Side-chain edits in a minibinder against cobalamin adenosyltransferase

A glutamate stands out among the alanines of one helix in the target, a cobalamin adenosyltransferase from Pseudomonadota. That helix, a neighbouring helix and a largely hydrophobic loop made up the site for a 64-residue minibinder. All structures and effects on binding described here came from computational prediction, and none was measured in a laboratory.

Target sequence: MATLSLTDARARIDRAIAAAEALNVACSIAVVGPTGDLVSFVRQDTAMSGSAELAINKAFTAQIFNTRTDALATLAQPGAELFGIQHSHGGRIVVFGGGVPIRFEGETIGAIGVSGGSVAEDVAIAEAGAVQMLGRSRTG

Starting binder: SLSIKEKIKLAIKEAKERWPGLNFDEDEFIQAMLKIHAVVKAKGMNADEATLKFARAIMKSMAQ

Predicted starting complex, target first:
């Protein structure tokens, strides 16, 4: 069973940082593992402090619902069938973009969450970090 | 003449020549870069050039 190592999580955060820098945006970036537990987190210099918890919660939401957080937005609108889902899990559920599952060979092994830019920028940065690296040779 | 998608593919080819061990899901990467292109275009930047700069930065990060 594939797992998300700390090394992999840090590499994904580094890619997301490069993405954010190319867009001239300062973000918080979080990677969670298959249980939704935090594996690694960074806050870029000048990222607003409100971004830190949002990035973590976006990653958490994407993992535990196995879906992008922007996909939840429509379902969570007033009058829609999942309205109120943002109050679940102690208010940790984020229903707007910036959380993206991390997949390996069709399985979700974790998720990345980004906050600090516009929602569209957060999504783009999260997607850059989520890109699947294909294996390099393993020893043995 | 070349589309942004074609330019991204060329950038991938160039990156793999520079860093021969570089290996990633190219279709996923291309789709992510096309989303970046849309974001950059909406901001009024030179969309193709900014997208390629972004793509090259990411591939450099992946290679290190």
């Amino acid at each position: 069973m594939a797992t998300l190592s700390l090394t992999d999580a840090r590499a994904r955060i580094d890619r997301a940082i490069a993405a954010a820098e190319a867009l001239n945006v300062a973000c918080s970036i979080a990677v969670v593992g298959p249980t939704g537990d935090l594996v690694s987190f960074v806050r870029q210099d000048t990222a607003m402090s409100g971004s830190a918890e949002l990035a973590i919660n976006k990653a958490f939401t994407a993992q535990i619902f196995n879906t992008r957080t922007d996909a939840l937005a429509t379902l969570a609108q007033p009058g829609a069938e999942l309205f109120g889902i943002q109050h679940s899990h102690g208010g940790r559920i984020v229903v707007f973009g910036g959380g993206v599952p991390i997949r390996f060979e069709g399985e979700t092994i974790g998720a990345i969450g980004v906050s600090g830019g516009s929602v569209a920028e957060d999504v783009a940065i999260a997607e850059a970090g989520a890109v699947q690296m294909l294996g390099r040779s393993r020893t043995g | 003449s070349l589309s942004i998608k074609e330019k991204i593919k060329l950038a991938i080819k160039e990156a793999k020549e520079r860093w021969p061990g570089l290996n990633f899901d190219e279709d996923e990467f291309i789709q992510a870069m096309l989303k970046i292109h849309a974001v950059v275009k909406a901001k009024g930047m030179n969309a193709d050039e900014a997208t390629l700069k972004f793509a090259r930065a990411i591939m450099k990060s992946m290679a290190q």

In the starting model, the binder's second helix crossed that glutamate, target E127, touching it with A32 and K35. Binder loop residues N23 and D25 formed backbone hydrogen bonds with target L134 and Q132. From the binder's third helix, F54, I58 and M62 lay along the target stretch from R15 to A22. Each round edited the template, meaning the best design so far.

Round 1. The combination K35→Y + V39→Y + M62→D was predicted to weaken binding. In the template, binder K35 formed a salt bridge with target E127, V39 rested on target A120, and M62 lay against target R15 and M133. The variant could not be placed reliably. Added bulk on the second helix or the new charge on the third may have hurt, but no edit could be singled out.

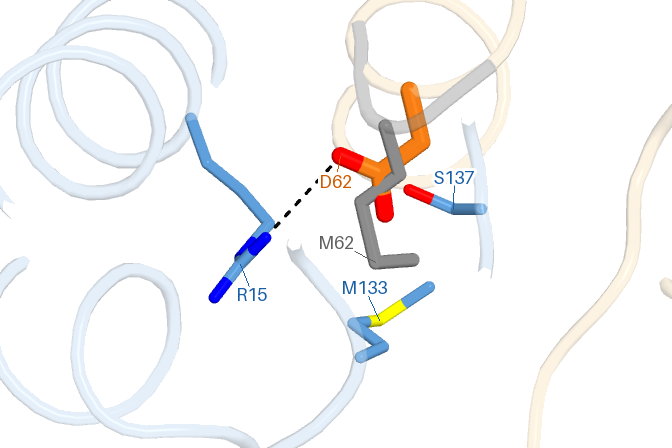
The M62→D edit beside target R15, M133 and S137, with the old side chain gray, the new one orange and target residues blue. Only one of the repeated predictions is pictured each time, with dashes for its possible hydrogen bonds; the discussion ignores those that don't recur across predictions.

Round 2. N23→W + F54→K + I58→L was also predicted to weaken binding, and it yielded no dependable model of the complex. Binder N23 had touched target L134, F54 had covered target A19, A22 and A128, and I58 had met target R15, A18 and A19. Burying lysine against alanines was a plausible cost, although the other edits may have contributed.

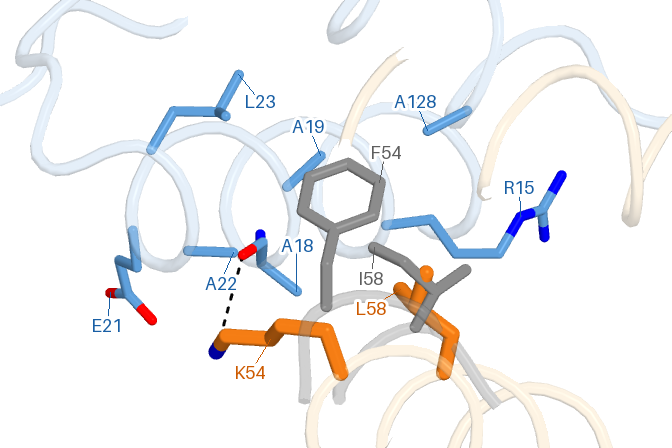
F54→K and I58→L near target R15, A18, A19, A22 and A128.

Round 3. With M62→Y, predicted binding stayed about the same. At this third-helix position, tyrosine gave up methionine's contacts with target R15 and R136, lay along target M133, L134 and G135, and hydrogen-bonded to the backbone of M133 and G135. Binder N23 also gained a backbone bond to target G135. Gains and losses apparently balanced, and the template kept methionine.

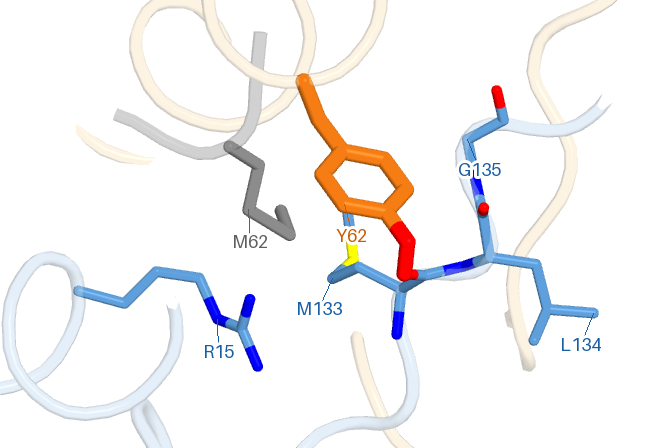
M62→Y with target R15, M133, L134 and G135.

Round 4. The edit A32→R was predicted to weaken binding. Alanine on the binder's second helix had sat directly against target E127. Arginine might seem a natural partner for glutamate, but the variant had no trustworthy bound arrangement, suggesting too little room for so long a side chain.

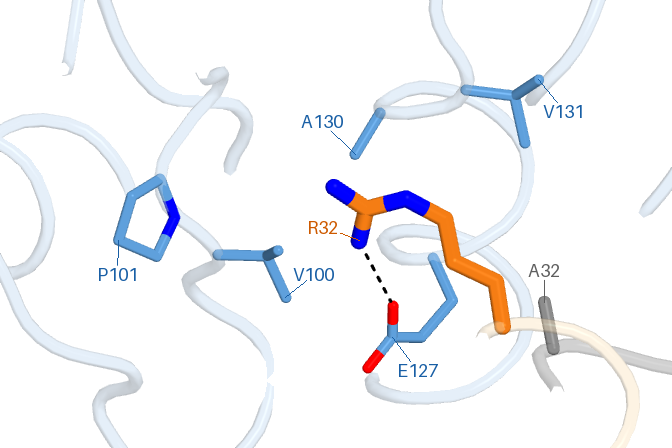
A32→R among target V100, P101, E127, A130 and V131.

Round 5. F24→E left predicted binding essentially unchanged. The binder's loop phenylalanine had touched target V131 and M133, whereas glutamate found no lasting partner, and the loop's backbone bonds to target L134 and Q132 disappeared. Binder F29 picked up target M133, which may have compensated. The edit was not kept.

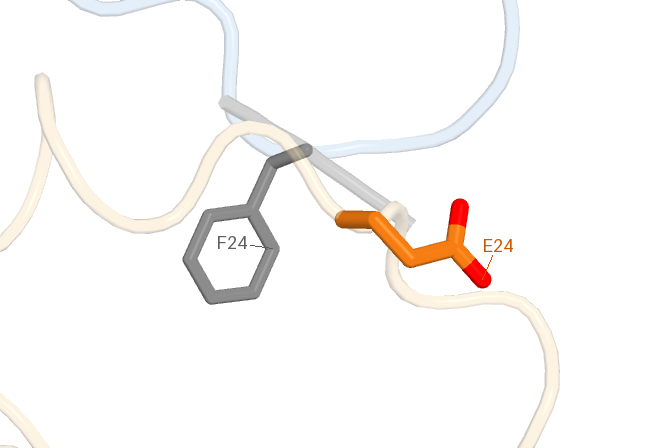
F24→E, with the old binder laid onto the new pose and no target residue near enough to draw.

Round 6. I36→L made no appreciable difference to predicted binding. From the binder's second helix, both isomers contacted target L23 and A124. This nonpolar patch seemed indifferent to where the side chain branched, and isoleucine stayed.

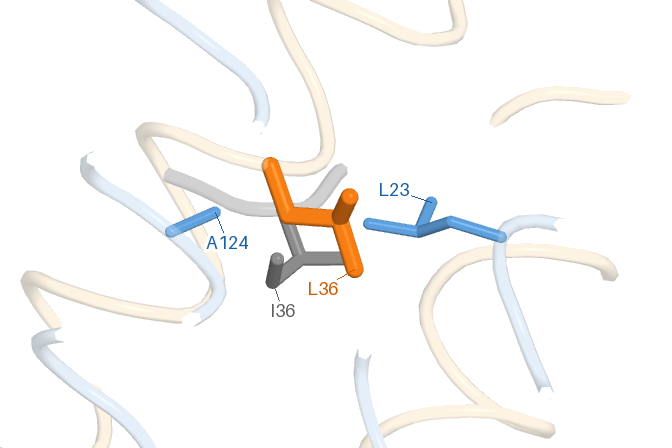
I36→L against target L23 and A124.

Round 7. Binding was predicted to weaken with I58→K. Isoleucine on the binder's third helix had rested against target R15, A18 and A19, and the lysine variant could not be positioned with confidence. A positive charge probably suited neither the nonpolar alanines nor the nearby arginine.

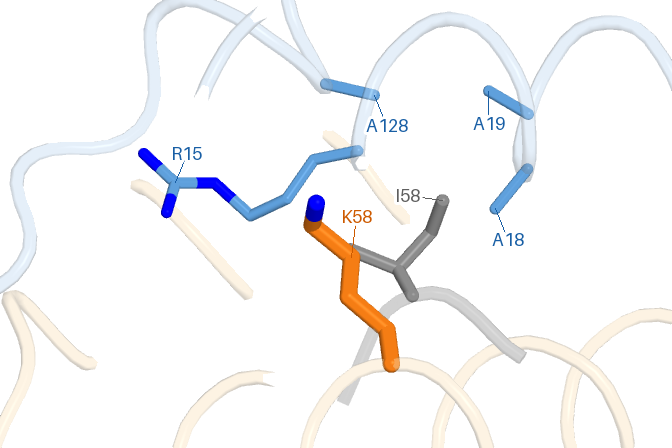
I58→K near target R15, A18, A19 and A128.

Round 8. After F29→H, predicted binding was much as before. Phenylalanine on the binder's second helix had leaned on target V131, which the smaller, more polar histidine only grazed. Loosening that contact appeared to cost little in this template, which retained F29.

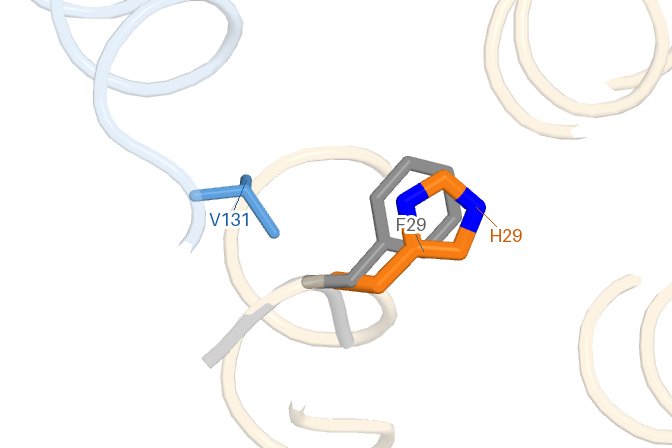
F29→H beside target V131.

Round 9. K43→R was predicted to leave binding about level. Arginine preserved the salt bridge from the binder's second helix to target E121 and added a hydrogen bond to the backbone of target L23. Either positive side chain seemed adequate, and lysine remained.

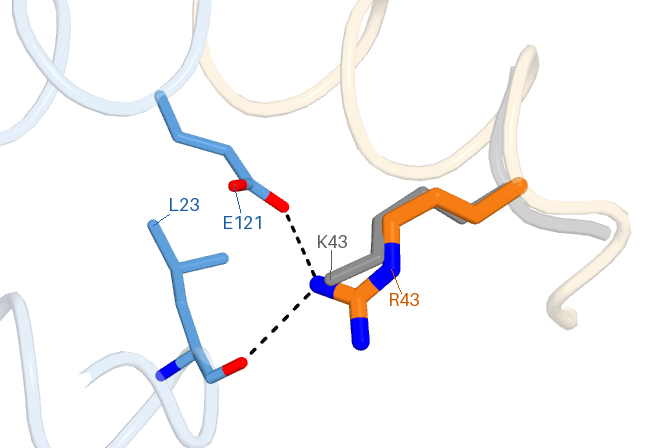
K43→R with target L23 and E121.

Round 10. K35→S was predicted to strengthen binding greatly. Lysine on the binder's second helix had paired with target E127, but it also brought a positive charge close to target R68. Serine replaced the salt bridge with a hydrogen bond to E127 and settled against target A124, while binder I58 lost contact with target R15. The small, neutral side chain probably relieved repulsion and crowding while still giving the glutamate a partner. This variant became the template.

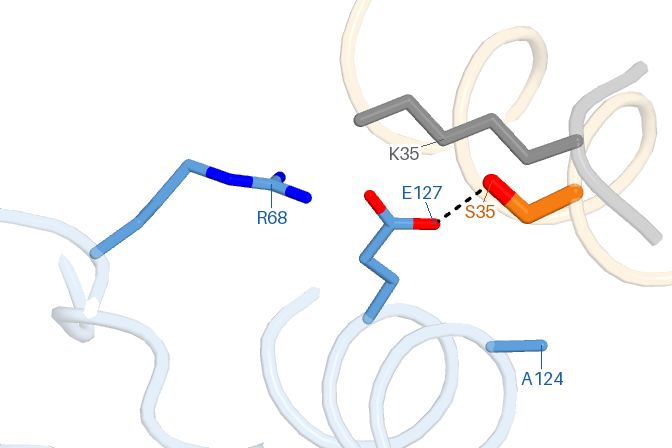
K35→S with target R68, A124 and E127.

Round 11. F29→V, made on the new template, was predicted to weaken binding. Valine still reached target V131, so the contacts alone did not explain the result. Its smaller surface, or the poor fit of a beta-branched residue in a helix, may have mattered.

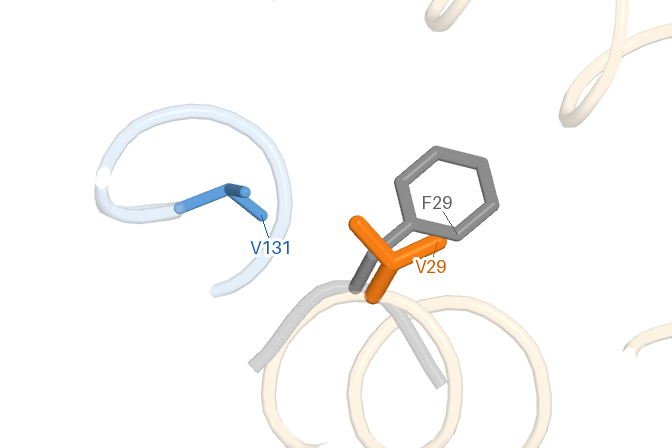
F29→V beside target V131.

Round 12. The loop edit D25→I was predicted to weaken binding. Isoleucine kept the backbone hydrogen bond to target Q132 and added packing against target Q132 and L134. The extra contact did not account for a loss. Aspartate may simply have been better suited to the shape or solvent exposure of the binder's loop.

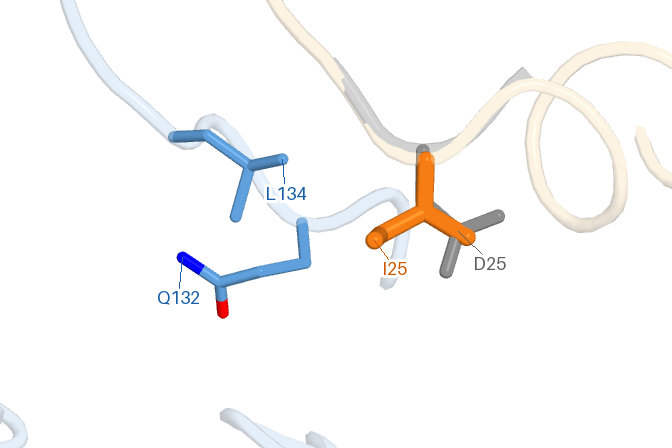
D25→I next to target Q132 and L134.

Round 13. Predicted binding held steady with F29→L. Leucine maintained the contact with target V131, although binder F24 lost touch with target M133. Leucine is larger than valine and more comfortable in a helix, which may explain why it substituted better. The template did not change.

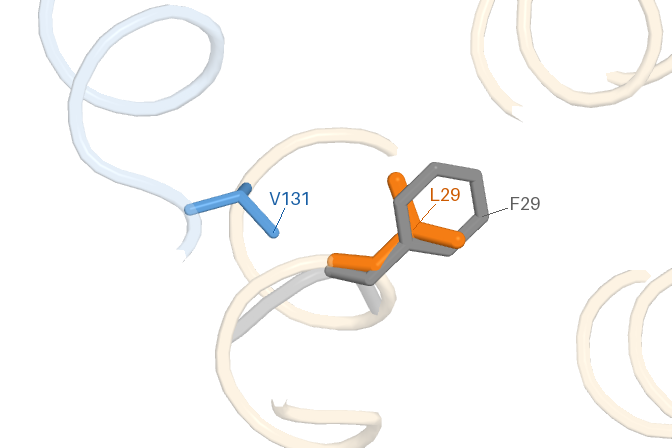
F29→L beside target V131.

Round 14. N23→L was predicted to weaken binding. Both residues lay against target L134 and made the same backbone hydrogen bond with it, leaving no obvious cause at the interface. Asparagine adopts some backbone conformations more readily than leucine, and the binder's loop may have relied on that ability.

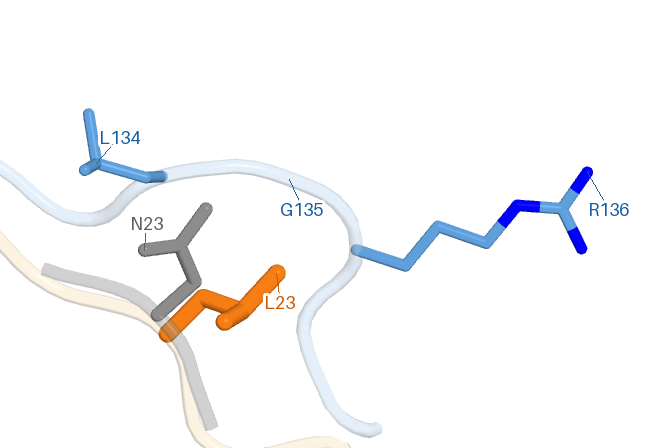
N23→L near target L134, G135 and R136.

Round 15. The edit V40→A was predicted to strengthen binding. Valine and alanine alike only brushed target L23 from the binder's second helix. Elsewhere, however, binder K43 gained packing against target E121, and F54 against target A128. Trimming this side chain may have let both helices seat more closely. A40 joined S35 in the template.

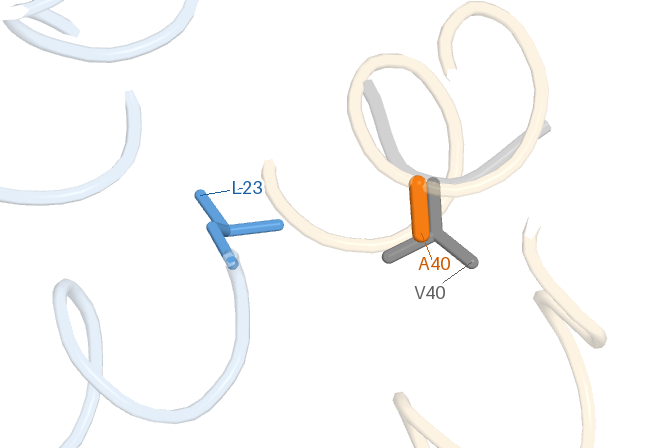
V40→A beside target L23.

Round 16. With F29→Y, binding was predicted to weaken. Tyrosine made only glancing contact with target V131, although binder M45 gained a contact with target L23. Histidine had loosened the V131 contact without penalty on an earlier template, so difficulty accommodating the added hydroxyl was perhaps the better explanation.

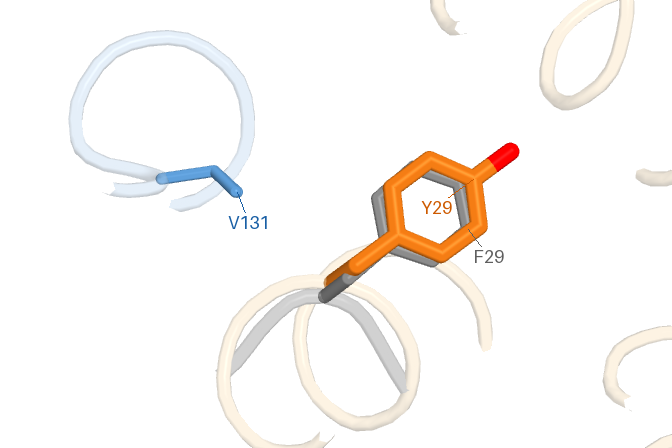
F29→Y beside target V131.

Round 17. F24→S + E28→D + K43→R was predicted to weaken binding severely. Binder S24 lost phenylalanine's contact with target M133 and scarcely reached L134. The shorter D28 still touched target V131 but no longer bonded to the backbone of Q132, while R43 preserved lysine's contacts. Binder N23 and D25 also lost their backbone bonds to the target loop. Those bonds had vanished without penalty in round 5, so the additional loss of the E28 bond may have mattered, although that edit was never tested alone.

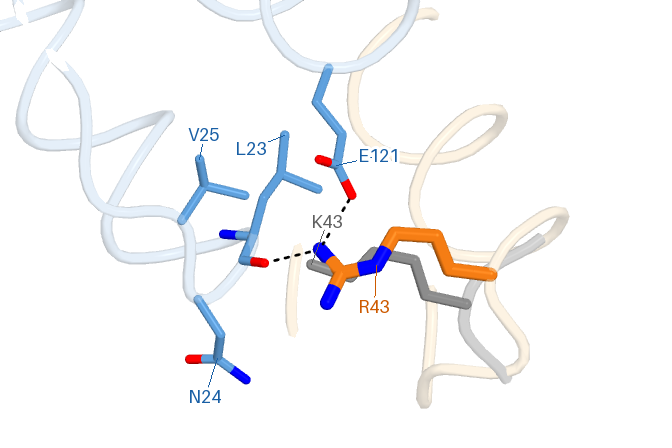
K43→R with target L23, N24, V25 and E121.

Round 18. Together, A50→T + A57→K + S61→M were predicted to strengthen binding. None of these positions on the binder's third helix had previously held a steady contact. Now T50 skimmed target A22, K57 lay against target A18, and M61 reached target D14 and R15. Binder M45 also met target L23. Longer side chains probably widened the interface, but the credit belonged to the set, and all three entered the template.

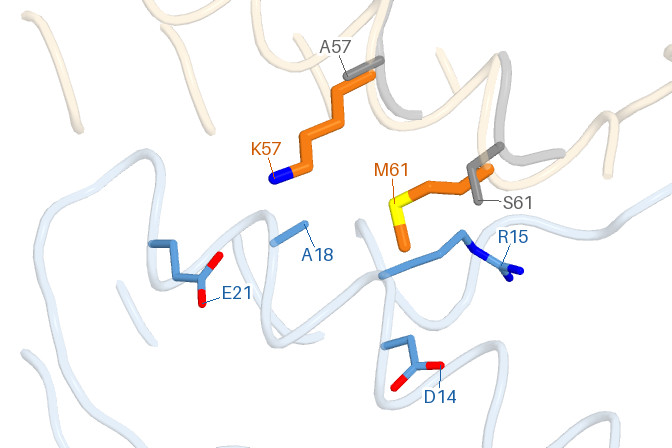
S61→M and A57→K near target D14, R15, A18 and E21.

Round 19. K5→R had no evident effect on predicted binding. Neither residue made a lasting target contact from the binder's first helix, and the exchange conserved the charge. Lysine was retained.

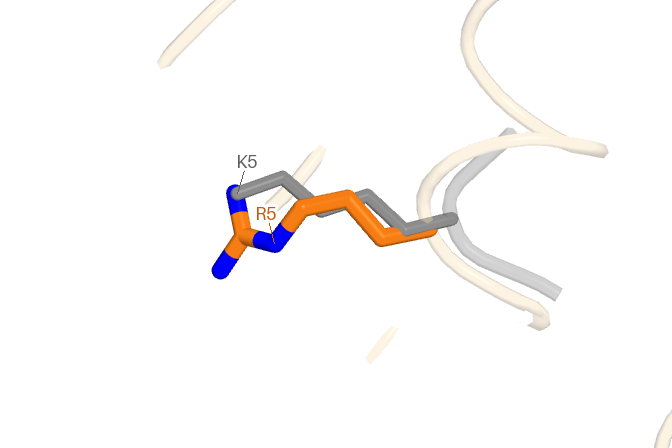
K5→R, with no target residue near enough to draw.

The best design was the template from round 18, carrying K35→S + V40→A + A50→T + A57→K + S61→M. Its interface was modelled with confidence, and it was predicted to bind far more strongly than the starting design.

Final binder: SLSIKEKIKLAIKEAKERWPGLNFDEDEFIQAMLSIHAVAKAKGMNADETTLKFARKIMKMMAQ

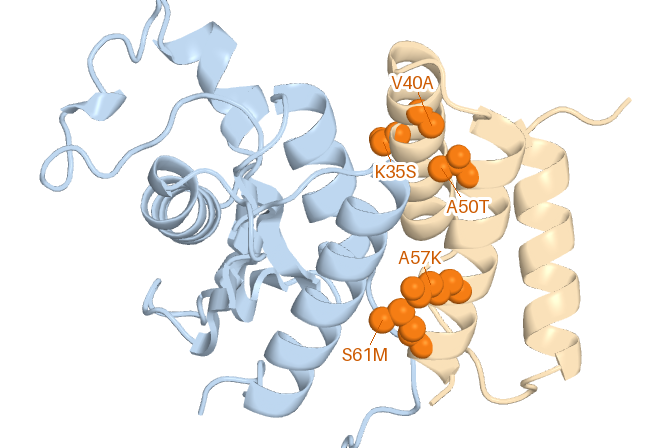
The whole final complex, with the target pale blue, the binder pale orange and side chains that differ from the start as orange spheres.

Against this target, the predictions favored small binder residues opposite target E127: alanine at 32 and serine at 35, which offered a hydrogen bond without placing a positive charge near target R68. Along the same binder helix, they supported isoleucine or leucine at 36 against target L23 and A124, alanine at 40, and lysine or arginine at 43 to pair with target E121. Phenylalanine or leucine suited binder position 29 beside target V131, with histidine tolerated in the starting design.

On the binder's third helix, the favored design kept hydrophobic F54 over the target's alanines and I58 beside target R15, with T50, K57 and M61 added as a group. Position 62 accepted methionine or tyrosine. Binder N23, D25 and E28 held the backbone of the target loop through hydrogen bonds. The predictions argued against arginine at binder position 32, lysine at 35 or 58, valine or tyrosine at 29, and branched hydrophobic replacements at 23 and 25, even where these added contact.